# Nanobody variants against a HIT domain-containing protein from Thermofilaceae

The nanobody covered a patch of the Thermofilaceae HIT domain-containing protein where two strands and their acidic connecting loop lay beside a helix bearing both charged and hydrophobic side chains. All structures and changes in binding described here were computed, and none was measured.

Target sequence: MRDCVFCAIARGEEEAFIIYKDDLLIAFLDKFPVSVGHVLIAPIKHFTNIFDMPEDIIGEAFILAKRVAEAQSRGLGAQGVKILMNNNREAGQEIMHAHIHVIPYGVPRRGRLQLSRDEGEEVARILREALV

Starting nanobody sequence: EVQLVESGGGLVQPGGSLRLSCAASGFTFDFFVMSWVRQAPGKGLEWIGVIYYIGLKKYNPSLKSLVTISRDNSKNTLYLQMNSLRAEDTATYYCARPSIKDGIVLYDGMDIWGQGTTVTVSS

Co-folded model of the target and the binder:
């Protein structure tokens, strides 16, 4: 979708700190993270929320979320992980492209402050290495 | 050592069926998108399809009616079921792992290949 920032990230037209990308799914750092290593997982195709996502893509996305959570534990020392999805503005969705938050806990909190380039590059490198 | 080892090839009659296996070792199989590719004698590589973590699949449209890809993550094994085989399906069949660069899966670049298993469709 032309005016969707997550679609632009999926097409490589918008900068992002990519953790993992295939032709179904993309995982990248939240630019305004709750904590160090806060990751977003989104489908490459534009779906608005969980209600219009195909169920098989939902399944693949949550398996990837599990792998990201494991990487946060191994690479960043996360002691807990919150996995959530906000569906529609009434539940706090701000970008209308379906996405899963994977938020590590027991790591430094970031207070939703903008992620610097140096921190983003280093955290993404750590998580990419820990995924495999 | 990272390895992919195909098995199950052989001679089959036209119209017959065959199931190929690919045993993976030396890496976390569950994480990776996996692919099947074939090469007919004297021809280039032909992509068959890809399978994702829990079984979502995409196929070469020209082969979609011939093949079914599956995986068993508990056994680190990838499968290719082929039905209604024709002489033109004679080929060496490879399992392969798409390469990853900076987190991005590259479907035009496989970083691990099996040695292949040969299927001959002949009366």
């Amino acid at each position: 979708m032309r005016d969707c920032v997550f679609c632009a990230i999926a097409r490589g037209e918008e900068e992002a700190f990519i953790i993992y990308k295939d032709d179904l799914l993309i995982a990248f750092l939240d630019k305004f993270p709750v904590s160090v290593g806060h990751v977003l997982i989104a489908p490459i195709k534009h779906f608005t929320n969980i209600f219009d996502m195909p169920e098989d893509i939902i399944g693949e996305a949550f398996i990837l979320a599990k792998r990201v959570a494991e990487a946060q534990s191994r690479g960043l020392g996360a002691q807990g992980v919150k996995i959530l999805m906000n569906n529609n503005r009434e539940a706090g969705q701000e970008i209308m492209h379906a996405h899963i938050h994977v938020i590590p806990y027991g790591v430094p909190r970031r207070g939703r402050l903008q992620l610097s380039r140096d921190e983003g590059e280093e955290v993404a490198r750590i998580l990419r290495e820990a995924l495999v | 050592e990272v390895q992919l080892v195909e098995s199950g090839g052989g001679l089959v009659q036209p119209g017959g069926s065959l199931r190929l296996s690919c045993a993976a070792s030396g890496f976390t199989f569950d994480f990776f998108v996996m692919s099947w590719v074939r090469q007919a004698p004297g021809k280039g590589l032909e992509w068959i399809g890809v399978i994702y973590y829990i079984g979502l699949k995409k196929y070469n449209p020209s082969l979609k009616s011939l093949v079914t890809i599956s995986r068993d993550n508990s056994k680190n094994t990838l499968y290719l079921q082929m039905n209604s085989l024709r002489a033109e399906d004679t080929a060496t069949y490879y399992c392969a792992r798409p390469s990853i660069k900076d987190g991005i899966v590259l479907y035009d670049g496989m970083d691990i290949w099996g040695q292949g298993t040969t299927v001959t469709v002949s009366s």

Numbering ran sequentially along each chain. Each round applied one or two swaps to the reference, the best design up to that point.

## Round 1: I54N and I104K

With I54N and I104K, predicted affinity fell sharply. In CDR2, Ile54 had rested against Gly59, Glu60 and Ile63 of the target helix, while Ile104 in CDR3 had touched target Lys21. Both hydrophobic side chains became polar, and the variant could not be placed reliably, leaving each swap's share unclear.

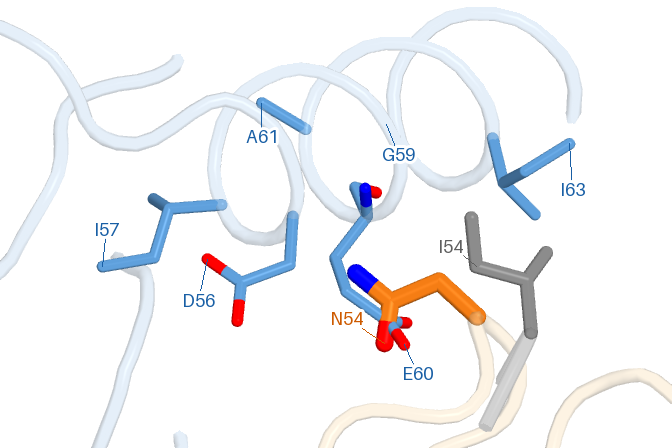
I54N is overlaid on the reference pose near target Gly59, Glu60 and Ile63, with the old side chain gray, the new one orange and target residues blue. Dashes in these pictures mark polar contacts in a single prediction; the discussion ignores those that don't recur across predictions.

## Round 2: Y52N

The predicted effect of Y52N was much weaker binding. Tyr52 in CDR2 had hydrogen-bonded to target Asp23 and leaned on target Leu24 and Glu60. No dependable complex emerged with asparagine, which can form hydrogen bonds but was probably too small to replace the ring.

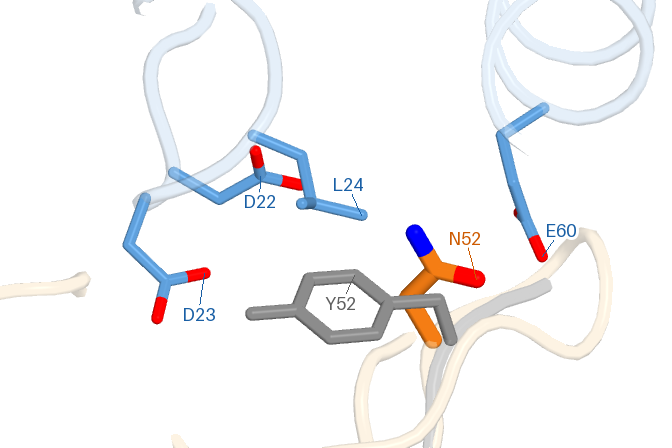
Y52N is overlaid on the reference pose near target Asp23, Leu24 and Glu60.

## Round 3: Y53E

The Y53E variant was expected to bind far more weakly than the reference. Tyr53 in CDR2 had sat among target Tyr20, Glu60 and Ile63, hydrogen-bonding to target Tyr20 and Asp22. The variant's placement was uncertain, but glutamate presumably sacrificed ring packing and brought negative charge to an already acidic site.

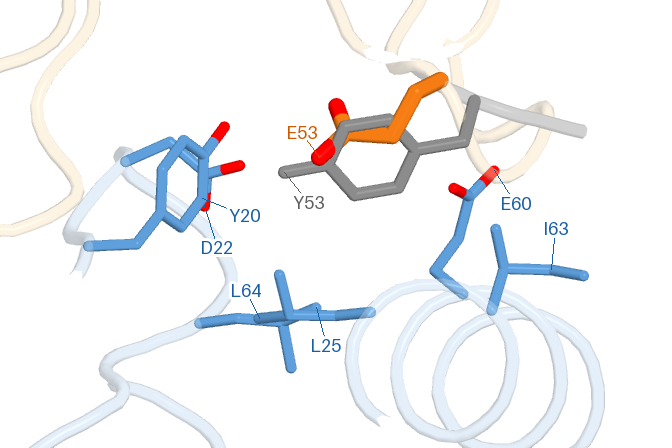
Y53E is overlaid on the reference pose near target Tyr20, Asp22 and Glu60.

## Round 4: D102V

When introduced into CDR3, D102V severely impaired predicted binding. Asp102 had only grazed target Ile18 and Arg128, yet the valine variant had no convincing fit. Such marginal contacts did not explain the loss.

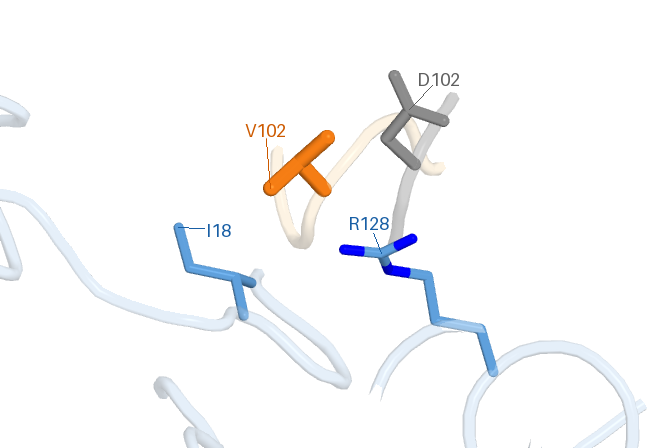
D102V is overlaid on the reference pose near target Ile18 and Arg128.

## Round 5: Y52H

For Y52H, the prediction was better binding, and this variant became the reference. His52 kept the hydrogen bond to target Asp23 and the contact with target Leu24, but no longer lay against target Glu60. Given the asparagine result, a flat ring seemed to matter more than tyrosine's full length.

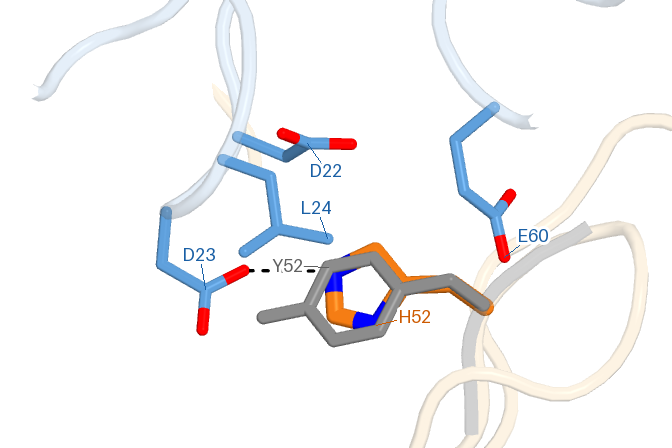
Y52H is shown with target Asp22, Asp23, Leu24 and Glu60.

## Round 6: Y53F

Next to the reference, the Y53F variant was predicted to bind better, and it was carried forward. Removing the hydroxyl cost the hydrogen bonds to target Tyr20 and Asp22. However, Phe53 stayed against target Tyr20 and Ile63, reached target Leu64 and kept its backbone hydrogen bond to target Glu60. This largely hydrophobic site apparently suited a nonpolar ring.

Elsewhere, binder His52 met target Glu60, binder Leu56 met target Ile57, and binder Lys58 bonded to the backbone of target Asp23. Binder Phe32 lost its packing against target Val132.

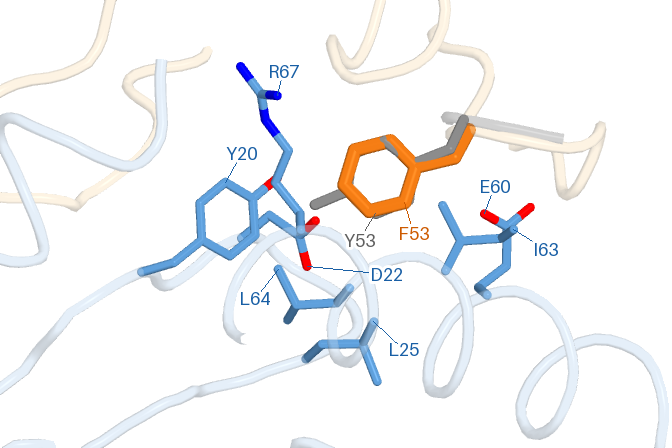
Y53F is shown with target Tyr20, Asp22, Ile63 and Leu64.

## Round 7: V105H

With V105H, computed affinity dropped steeply. Val105 in CDR3 had nestled against target Tyr20 and Asp22 while its backbone paired with that of target Lys21. The variant lacked a reliable binding position, perhaps because the larger, more polar histidine disturbed this close approach.

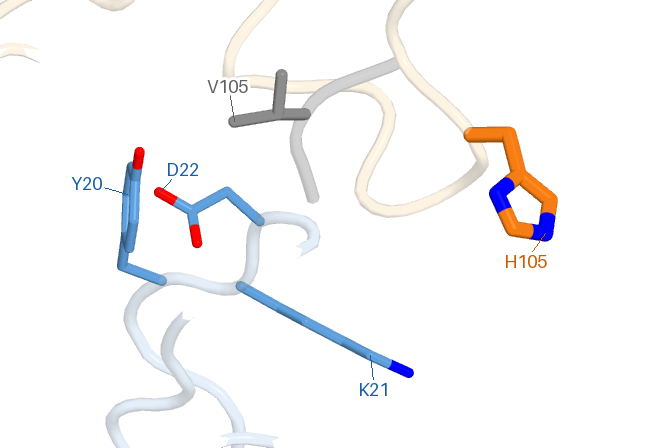
V105H is overlaid on the reference pose near target Tyr20, Lys21 and Asp22.

## Round 8: F32W

The predicted effect of F32W was neither stronger nor weaker binding, so the reference stood. Phe32 in CDR1 had only brushed target Val132, and tryptophan made no lasting contact. A larger ring was probably tolerated because it lay at the interface's edge.

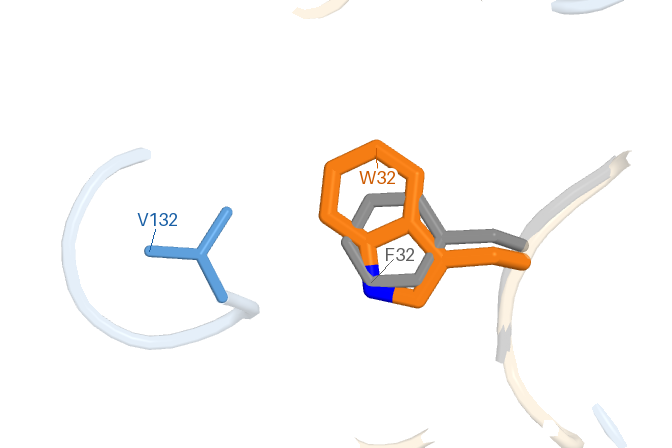
F32W is shown with target Val132.

## Round 9: Y107R

The Y107R variant was expected to bind much less tightly than the reference. Tyr107 in CDR3 had covered target Asp23 and hydrogen-bonded to both its side chain and backbone. Although arginine can pair with aspartate, no credible complex formed, suggesting that the ring's fit outweighed complementary charge.

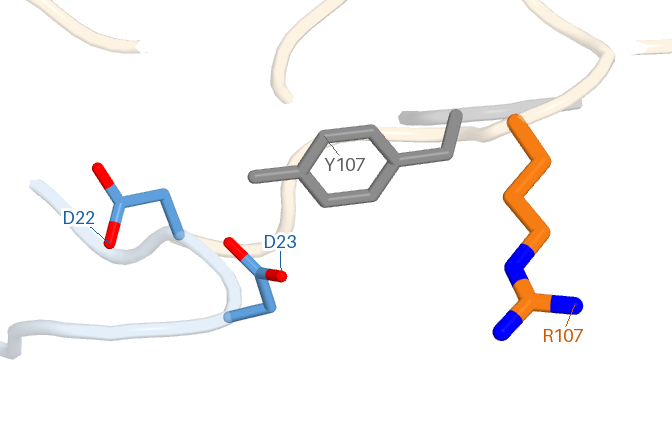
Y107R is overlaid on the reference pose near target Asp22 and Asp23.

## Round 10: D30A and H52F

Introduced together, D30A and H52F improved predicted binding and gave the new reference. In CDR1, Asp30 had made no stable contact, and Ala30 only skimmed target Ile63. Phe52 lay across target Asp22, Asp23 and Leu24, giving up histidine's hydrogen bond to Asp23 and its contact with target Glu60.

Binder Phe31, Phe32 and Phe53 gained packing against target Glu70, Arg67 and Glu60, respectively, while binder Lys58 and Tyr107 each lost a hydrogen bond to target Asp23. Broader packing may have outweighed these losses, but neither swap could be credited alone.

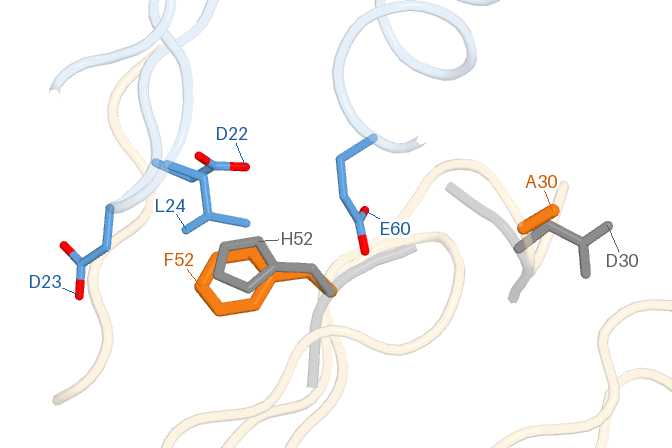
H52F and D30A are shown with target Asp22, Asp23, Leu24 and Glu60.

## Round 11: G103F and V105R

Next to the reference, the variant with G103F and V105R was predicted to bind far worse. Gly103 and Val105 in CDR3 had both formed backbone hydrogen bonds with the backbone of target Lys21. The variant had no clear placement, and either bulky replacement could have obstructed that pairing.

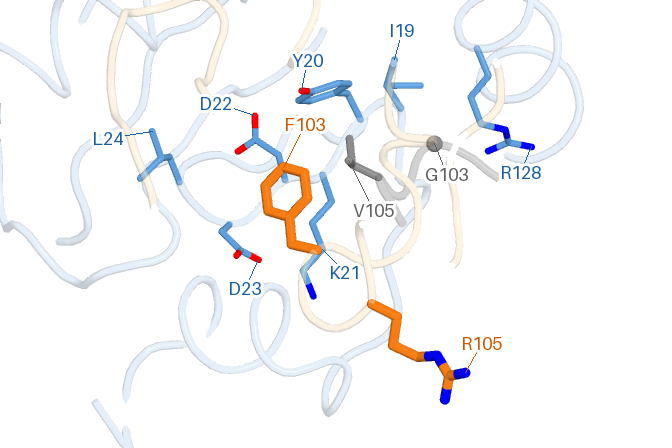
G103F and V105R are overlaid on the reference pose near target Tyr20, Lys21 and Asp22.

## Round 12: I104K

For I104K alone, the prediction was much poorer binding. Binder Ile104 had made only glancing contact with target Lys21, and the variant yielded no trustworthy complex. Repulsion between the lysines was possible, though the contacts did not establish it. This swap might therefore have sufficed for the loss in round 1.

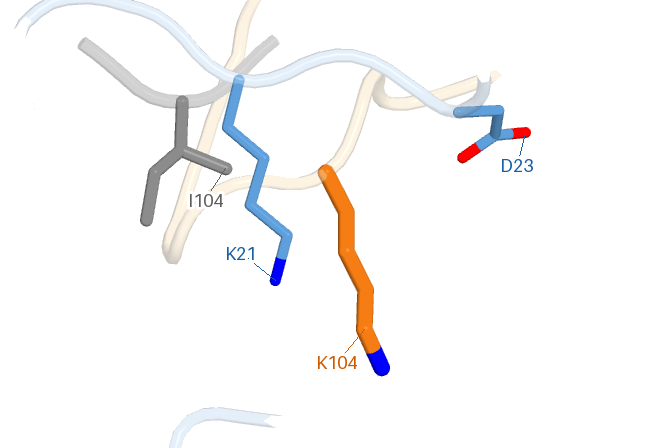
I104K is overlaid on the reference pose near target Lys21 and Asp23.

## Round 13: L56K and G103M

With L56K and G103M, modelled affinity plunged. Leu56 in CDR2 had spanned target Leu24, Asp56, Ile57 and Glu60, while binder Gly103 had paired with target Lys21. With the variant's position unresolved, lost hydrophobic packing and a crowded backbone were both plausible causes.

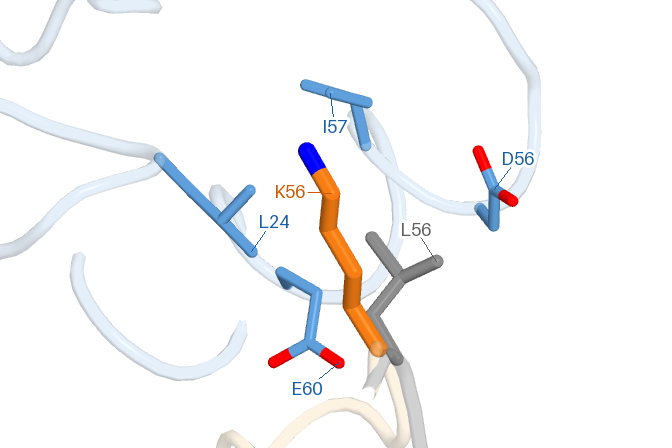
L56K is overlaid on the reference pose near target Leu24, Asp56, Ile57 and Glu60.

## Round 14: F31L and K58Q

The predicted effect of F31L with K58Q was weaker binding. Phe31 in CDR1 had stretched over target Ile63, Lys66, Arg67 and Glu70, whereas the smaller leucine held only Arg67. In CDR2, Gln58 touched target Asp23 but lacked lysine's salt bridge to it. Either loss could have contributed.

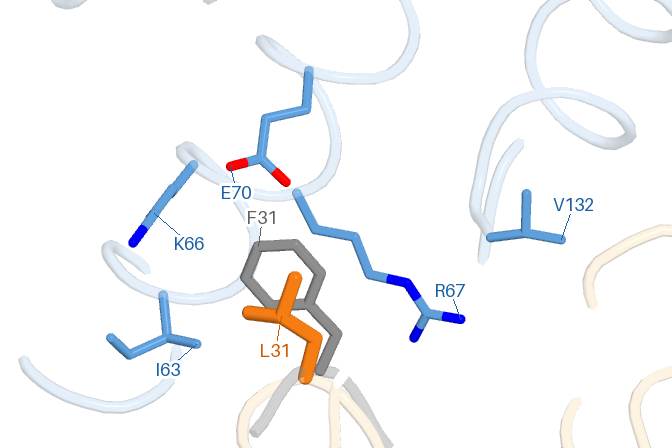
F31L is shown with target Ile63, Lys66, Arg67 and Glu70.

## Round 15: K58Y

The K58Y variant was expected to bind more weakly than the reference. Tyrosine exchanged the salt bridge with target Asp23 for packing against target Leu24. Like the glutamine result, this suggested that a positive charge at binder position 58 suited the acidic loop.

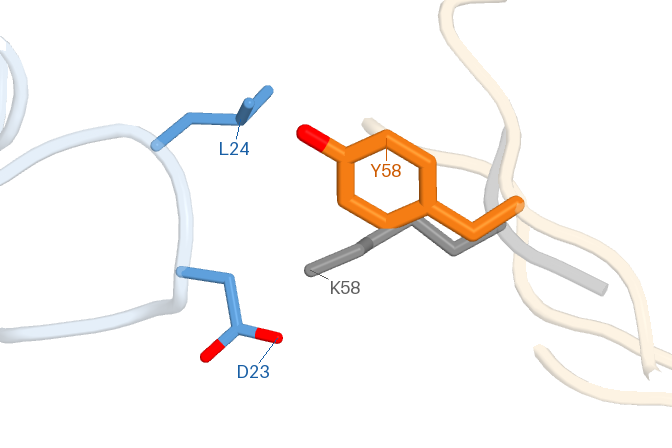
K58Y is shown with target Asp23 and Leu24.

## Round 16: F32I and G103D

Introduced together, F32I and G103D greatly impaired predicted binding. Binder Phe32 had rested on target Arg67, binder Gly103 had bonded to target Lys21, and the variant could not be positioned with confidence. Every replacement of Gly103 had accompanied a large loss, hinting at little room for a side chain, although none was tested alone.

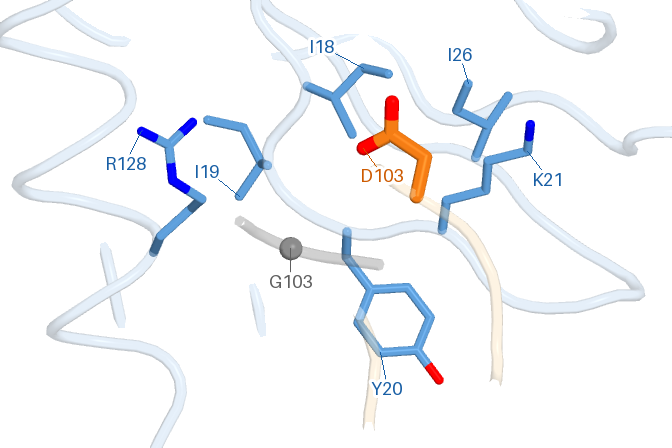
G103D is overlaid on the reference pose near target Ile19, Tyr20 and Lys21.

## Round 17: F53V and I104V

For F53V with I104V, the prediction was far worse binding. Binder Phe53 had sat among target Tyr20, Glu60, Ile63 and Leu64, whereas binder Ile104 had scarcely reached target Lys21. No reliable complex emerged. Losing the ring seemed the likelier cause, but position 104 had also been sensitive.

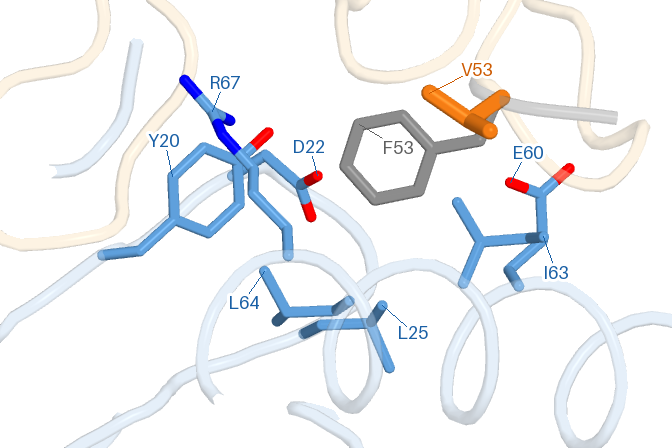
F53V is overlaid on the reference pose near target Tyr20, Ile63 and Leu64.

## Round 18: F52R and D102K

Next to the reference, the variant with F52R and D102K was predicted to bind worse. Where Phe52 had lain across the acidic loop, Arg52 formed salt bridges with target Asp22, Asp23 and Glu60, and binder Tyr107 regained a hydrogen bond to Asp23. However, binder Phe53 lost contact with target Tyr20 and Leu64, and binder Gly55 lost its backbone bond to target Glu60. Binder Lys102, like the aspartate before it, only grazed target Arg128. The new charge pairs apparently did not offset the losses, though the swaps' effects were not separated.

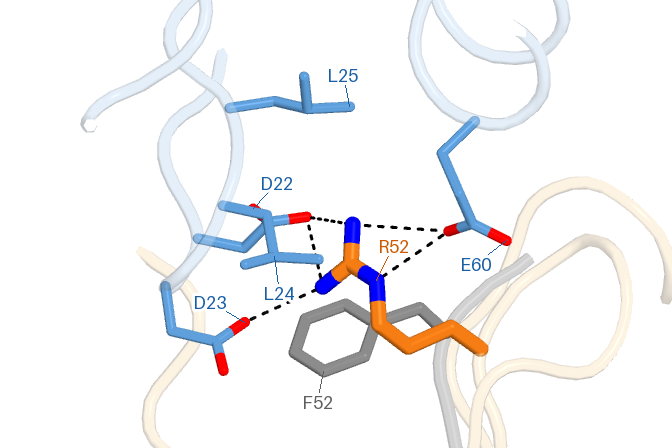
F52R is shown with target Asp22, Asp23, Leu24 and Glu60.

## The design with D30A, Y52F and Y53F

The round 10 design was best overall, with a confidently modelled interface and far better predicted binding than the start.

Final nanobody sequence: EVQLVESGGGLVQPGGSLRLSCAASGFTFAFFVMSWVRQAPGKGLEWIGVIFFIGLKKYNPSLKSLVTISRDNSKNTLYLQMNSLRAEDTATYYCARPSIKDGIVLYDGMDIWGQGTTVTVSS

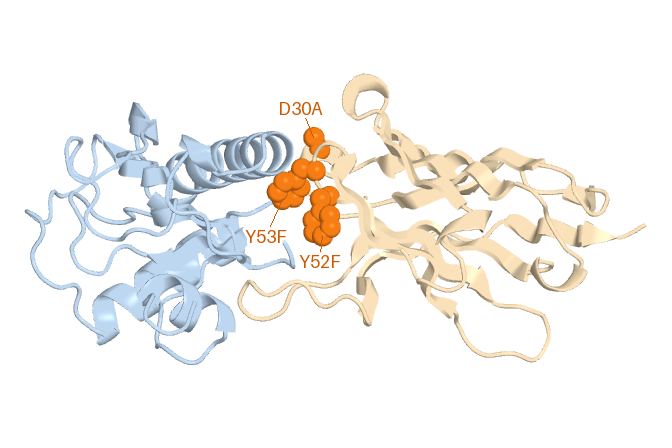
The final complex is shown with the target pale blue, the binder pale orange and the side chains from D30A, Y52F and Y53F as orange spheres.

The predictions favored a hydrophobic binder face built on aromatic rings: Phe53 between target Tyr20 and the helix, and Phe52 across the acidic loop. Binder Phe31, Ile54 and Leu56 extended the packing along the helix, although their separate contributions were not isolated. Polar anchors completed the interface, with the CDR2 backbone holding target Glu60, and a positive Lys58 and aromatic Tyr107 holding target Asp23. Along the strand at target Lys21, the preferred CDR3 kept a small Gly103 and nonpolar Ile104 and Val105, as well as Asp102, whose role remained unexplained.

The predictions argued against replacing the rings at binder positions 52, 53 and 107 with non-aromatic side chains, removing the charge at 58, or adding bulk or charge at 103 to 105. Even beside the target's acidic residues, they favored close packing over extra positive charge.